Engineer: The target is a von Hippel-Lindau disease tumour suppressor beta domain-containing protein from Alcaligenaceae: MKRSLPVLPCEHEASLASIESHTPTEVTFLNDSDERVTVYWLGFDGNRVKYMDLAAGGSYRQQTYLSHPWVVAGANDRCLGLYLPRATRGVAVVGSPATR

The starting nanobody, numbered sequentially along its chain: QVQLVESGGGLVQAGGSLRLSCAASESIDSFESMGWFRQAPGPEREFVATIIIDLDDTYYRNSVKGRFTISRDNAKNTVYLQMNNMKPEDTAVYYCAAQPPVSRGSRYVEFYWGQGTQVTVSS

This is the structural model for those sequences.
Amino acid sequence: MKRSLPVLPCEHEASLASIESHTPTEVTFLNDSDERVTVYWLGFDGNRVKYMDLAAGGSYRQQTYLSHPWVVAGANDRCLGLYLPRATRGVAVVGSPATR
Amino acid sequence: QVQLVESGGGLVQAGGSLRLSCAASESIDSFESMGWFRQAPGPEREFVATIIIDLDDTYYRNSVKGRFTISRDNAKNTVYLQMNNMKPEDTAVYYCAAQPPVSRGSRYVEFYWGQGTQVTVSS
Repeated sequence: MKRSLPVLPCEHEASLASIESHTPTEVTFLNDSDERVTVYWLGFDGNRVKYMDLAAGGSYRQQTYLSHPWVVAGANDRCLGLYLPRATRGVAVVGSPATR
Repeated sequence: QVQLVESGGGLVQAGGSLRLSCAASESIDSFESMGWFRQAPGPEREFVATIIIDLDDTYYRNSVKGRFTISRDNAKNTVYLQMNNMKPEDTAVYYCAAQPPVSRGSRYVEFYWGQGTQVTVSS
């Protein structure tokens, strides 16, 4: 899985926040689930900031930085997964792991 | 306005193969992604396969991994779905979808859709 980002467990959300970084990068979010999801940036205070709603099968590119965690949430804003960007462009696959 | 035209649907026996085509009225490189969805009897279209265009990466619904392959031919503005080892549960109307780049400030992803092509897998 050369571009897929690992999914971090949702119980870690309360302990994560963005840390100022000088290393720009990019994450493509792909909704491989059966439901609409919402993509949140975890700000410097650890609070969710909404960036995008993705229908099932939807994707988009998001500019970000190293050490900036992201949350993808499903129905009722329930966390489905957490993603940490890498220095190279990555793909956050929601709902199932990618195999190539 | 983007037009997507599917072709290649039909009747196939279980274990057989079928190849769908989707011709786009614009260059494939103008999209964020292109892919395939399907709708069996029921309320929702389900995701099948997608290509993230600028990465040239492919992703599949788990139930079709290893059996279906999405590909593209930029010269023909066409995306294909090769469906092998087909099963009765693959019976559905298959829709081609193209996702434009997300506009700045948009909070929702939209798709352009084809008219759909029926695929029926007989047991």

Analyst: Every structure and effect on binding here is a computed prediction, not a measurement.

Engineer: Would T50W/T58L/R107E hurt how this binder sticks to the target?

Analyst: Yes, it's predicted to hurt. Originally, binder T50 rests on target L30, T58 makes no lasting contact, and CDR3's R107 hydrogen-bonds to the backbones of target K50 and D53. The variant has no reliable pose. Tryptophan may crowd L30, but the edits can't be separated.

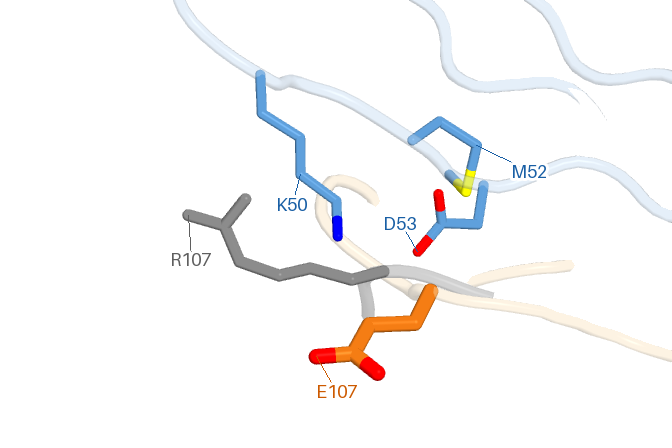
R107E near target K50, M52 and D53, with the old side chain gray, the new one orange and target residues blue. In every panel, a dashed line is a polar contact in that particular model; the discussion ignores those that don't recur across predictions.

Engineer: Does D29S in CDR1 weaken binding?

Analyst: No, predicted binding looks unaffected. Neither aspartate nor serine holds a contact with the target, so the starting design stays the template.

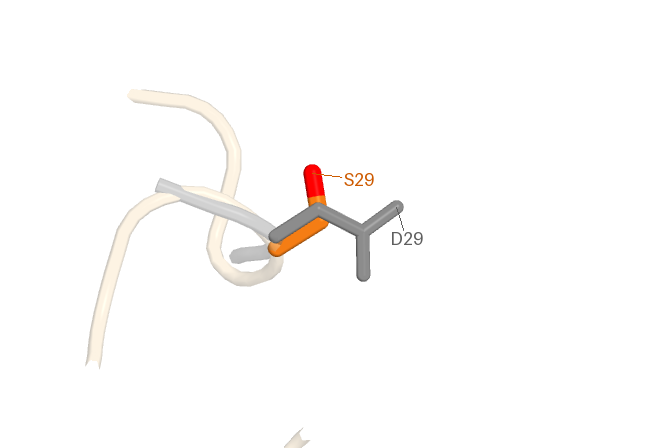
D29S, with no target residue close enough to draw.

Engineer: Tell me if D56T/D57S compromises binding.

Analyst: Yes, binding is expected to suffer. In CDR2, D56 has no stable partner, but D57 forms a salt bridge with target R3. The variant can't be placed confidently, plausibly because serine cannot replace that charge pairing.

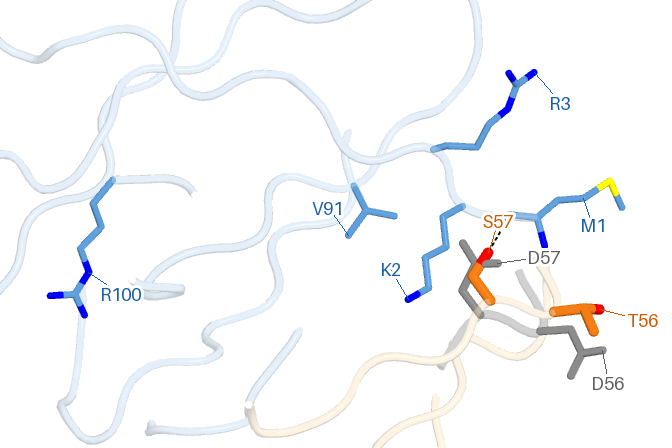
D56T/D57S near target K2, R3 and V91.

Engineer: Would S33T/R107S/Y108G hurt?

Analyst: No, likely no real effect in the prediction. Binder positions 33 and 108 only graze the target before and after. S107 removes a positive charge near target K50, but loses arginine's hydrogen bonds, and packing on target T28, M52 and Y60 thins elsewhere. These effects may cancel, and the template stays.

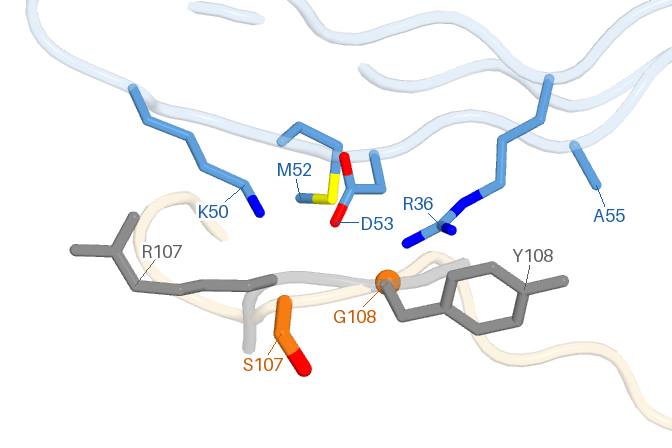
R107S/Y108G near target K50, M52 and D53.

Engineer: Does R107T/Y108T weaken binding?

Analyst: No, it's predicted to strengthen it, and this design becomes the template. Binder T107 gives up the hydrogen bond to target K50 and the like charge beside it, while keeping the backbone pairing with target D53. T108 just brushes target M52 and D53, as tyrosine does. Relieving repulsion without losing that pairing may explain the gain.

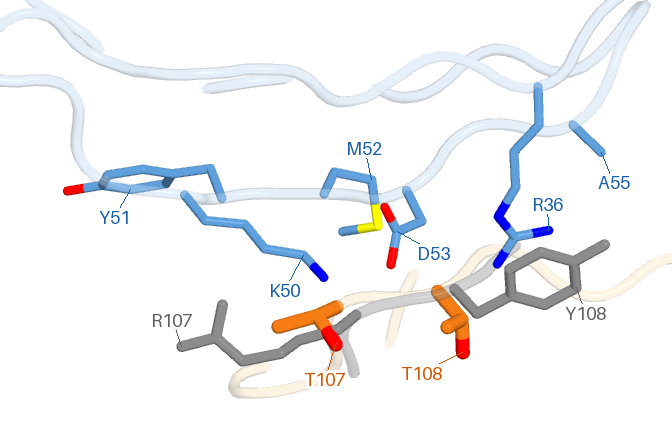
R107T/Y108T near target K50, M52 and D53.

Engineer: Tell me if D54G compromises binding.

Analyst: Yes, severely, by prediction. CDR2's D54 forms salt bridges with target R61 and R89. Glycine offers them no charge and may loosen the loop, and no dependable pose remains. As a lone edit, it shows how much this aspartate matters.

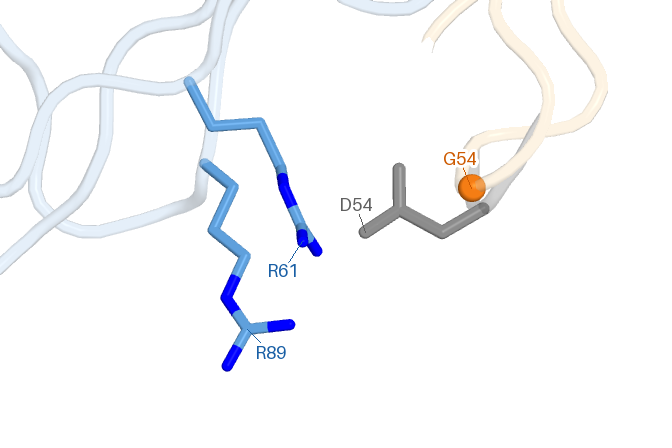
D54G near target R61 and R89.

Engineer: Would S33K/Y59D/F111W hurt?

Analyst: Yes, it's predicted to hurt badly. In the template, S33 skims target S59, F111 lies on target G58, and Y59 covers target L30, V91 and V93. The variant's placement is uncertain. Aspartate suits that hydrophobic patch poorly, though the other edits may contribute.

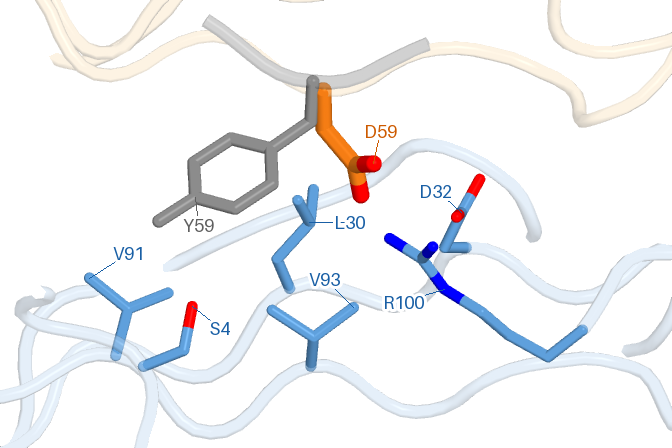
Y59D, laid onto the template's pose, near target L30, V91 and V93.

Engineer: Does D54F/F111S weaken binding?

Analyst: Yes, in the model it does. Binder F54 lies against target R61 and R89 without the salt bridges, while S111 loses the contact with target G58. Despite new packing on target L30 and Y60 elsewhere, a ring seems an incomplete substitute for the charge.

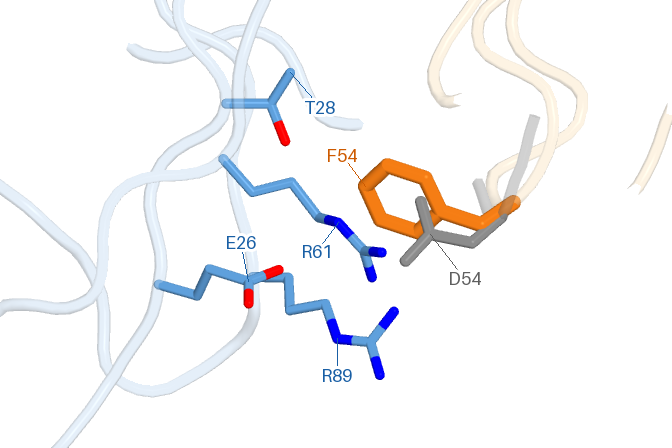
D54F near target R61 and R89.

Engineer: Tell me if L55E/T107D compromises binding.

Analyst: Yes, the predicted loss is large. Binder L55 packs against target R3 and R89 and makes a backbone hydrogen bond to R3, while T107 pairs with target D53. The variant has no trustworthy pose. Glutamate might seem to suit arginines, but their long stems may favor leucine, and D107 could repel target D53.

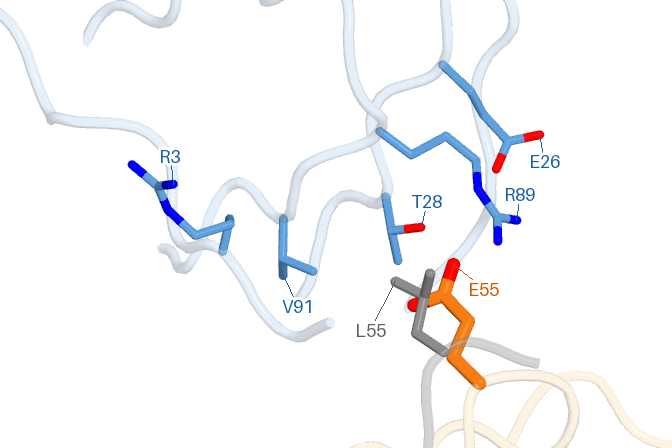
L55E near target R3 and R89.

Engineer: Would S106V/V109L hurt?

Analyst: Yes, it's expected to hurt. Binder position 106 grazes target Y51 and M52 either way. V109 nestles against target M52 and L54, whereas leucine touches L54 and G58 and leaves M52. The longer side chain may fit this spot less well.

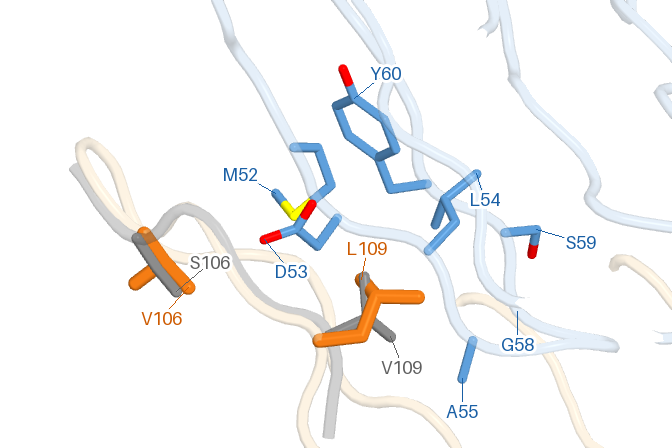
S106V/V109L near target M52, L54 and G58.

Engineer: Does D54K/V102I/T108F weaken binding?

Analyst: Yes, sharply, according to the prediction. The template's V102 sits on target M52 and Y60, and T108 is peripheral. No reliable pose emerges to judge their replacements. The likeliest cause is binder K54, which puts a positive charge where aspartate pairs with target R61 and R89.

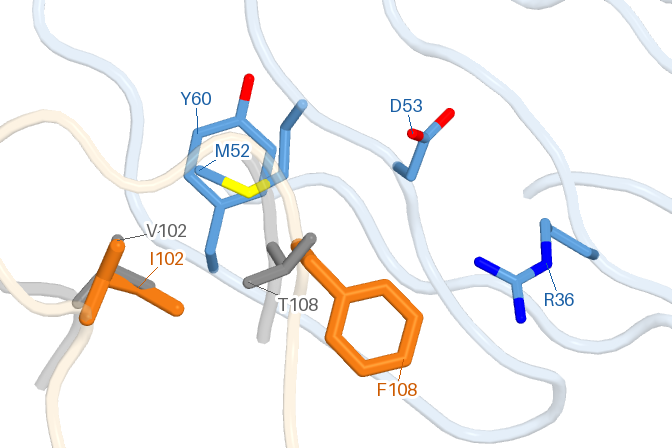
V102I/T108F near target M52, D53 and Y60.

Engineer: Tell me if V109S compromises binding.

Analyst: Yes, modelled binding is compromised. Serine hydrogen-bonds to the backbone of target D53 but gives up valine's packing on target M52 and L54. Binder L55 also leaves target R89. The polar contacts apparently don't repay the lost hydrophobic ones.

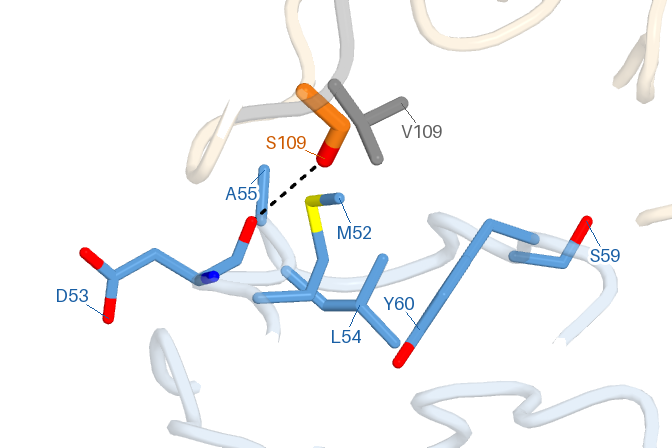
V109S near target M52, D53 and L54.

Engineer: Would D54L/T108A/F111Y hurt?

Analyst: Yes, it's predicted to hurt greatly, and the pose is unresolved. Binder T108 has little contact to lose, and tyrosine enlarges the ring lying on target G58. Leucine cannot form salt bridges with target R61 and R89, which alone might account for the drop.

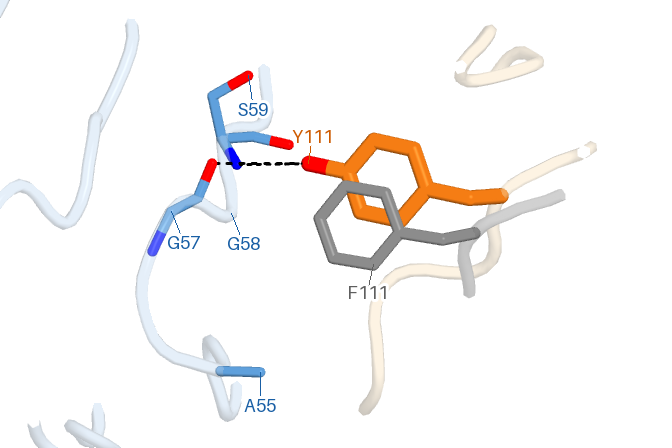
F111Y near target G57 and G58.

Engineer: Does T50W/L55F/F111L weaken binding?

Analyst: Yes, the computed drop is steep. Binder T50 on target L30, L55 on R3 and R89, and F111 on G58 all change, leaving no convincing pose. Both designs carrying W50 lose, which suggests crowding, though neither isolates it.

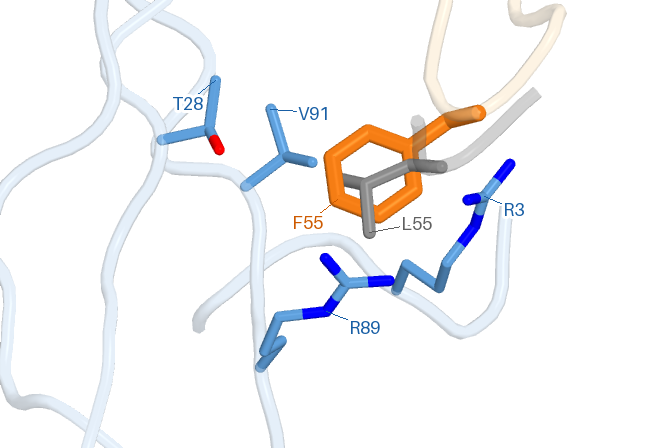
L55F near target R3 and R89.

Engineer: Tell me if R104P/S106T/F111A compromises binding.

Analyst: It doesn't; predicted binding strengthens greatly, making this the template. Binder position 104 stays out of steady contact, T106 now packs on target M52, and A111 only brushes target G57 and G58. The pose shifts: binder E32 reaches target S59, T50 hydrogen-bonds to target D32, and I52 moves from target T28 to L30, while framework F37 and F47 shed some packing. Removing the ring may let the binder reseat, and proline may stiffen CDR3, but no single edit can take the credit.

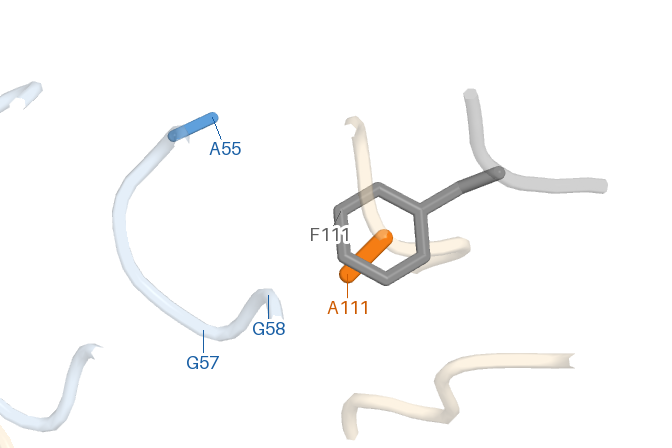
F111A near target A55, G57 and G58.

Engineer: Would S33E/I52N hurt?

Analyst: Yes, it's expected to hurt a lot. In this template, S33 hydrogen-bonds to target S59 and I52 rests on target L30. The variant cannot be positioned with confidence. Glutamate may be too long for that hydrogen bond, and asparagine too polar for the leucine.

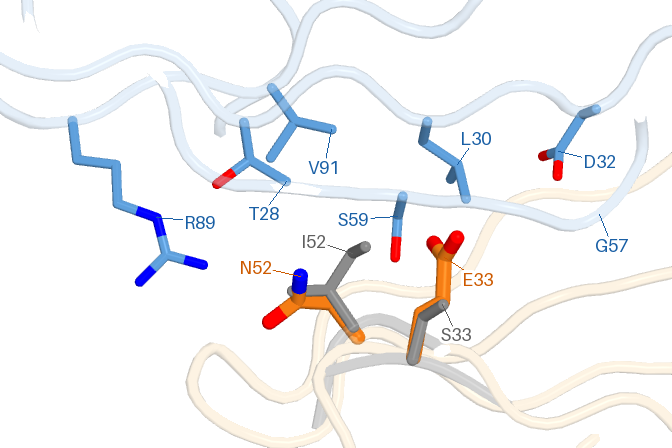
S33E/I52N, laid onto the template's pose, near target L30 and S59.

Engineer: Does Q99S weaken binding?

Analyst: No, it's predicted to strengthen it, so it is carried forward. Serine in CDR3 keeps glutamine's contact with target G58 and its hydrogen bond to the backbone of target S59, though it no longer packs on S59. Contacts with target R3, S4 and M52 thin elsewhere, so the contacts alone don't explain the gain.

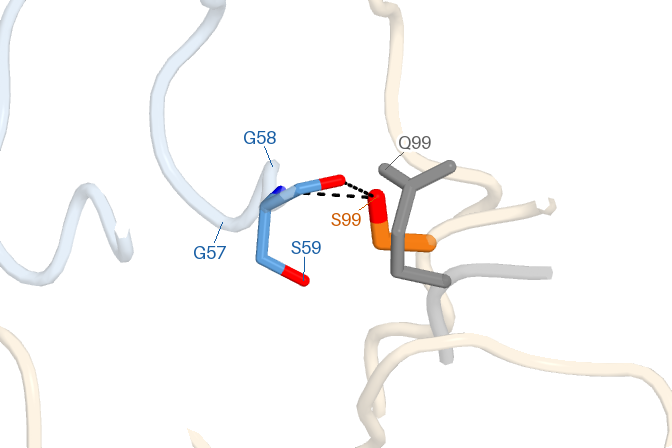
Q99S near target G57, G58 and S59.

Engineer: Which design comes out best overall?

Analyst: The one carrying Q99S/R104P/S106T/R107T/Y108T/F111A, which has a confidently modelled interface and is predicted to bind far better than the start: QVQLVESGGGLVQAGGSLRLSCAASESIDSFESMGWFRQAPGPEREFVATIIIDLDDTYYRNSVKGRFTISRDNAKNTVYLQMNNMKPEDTAVYYCAASPPVSPGTTTVEAYWGQGTQVTVSS

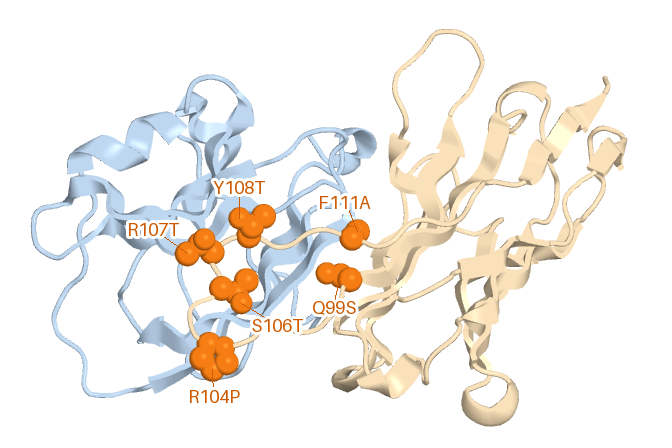
The whole final complex, with the target pale blue, the binder pale orange and side chains that differ from the start as orange spheres.

Engineer: What does this target want from a binder?

Analyst: The predictions favor acidic side chains facing its arginines: binder D54 for target R61 and R89, and probably D57 for target R3. They also favor hydrophobic cover, with binder I52 and Y59 on the target's L30, V91 and V93 patch, L55 along its R3 and R89, and V102 and V109 on its M52, L54 and Y60 patch.

Near target G57 to S59, small residues fare well, namely binder S33, S99 and A111, although only S99 is tested alone. At binder 107, the predictions favor neutral threonine with its backbone paired to target D53.

The clearest things to avoid are removing the charge at binder 54 and making 109 polar. The combined edits also warn, less certainly, against bulk at 50, leucine at 109, a polar residue at 52, and acids at 55, 59 or 107.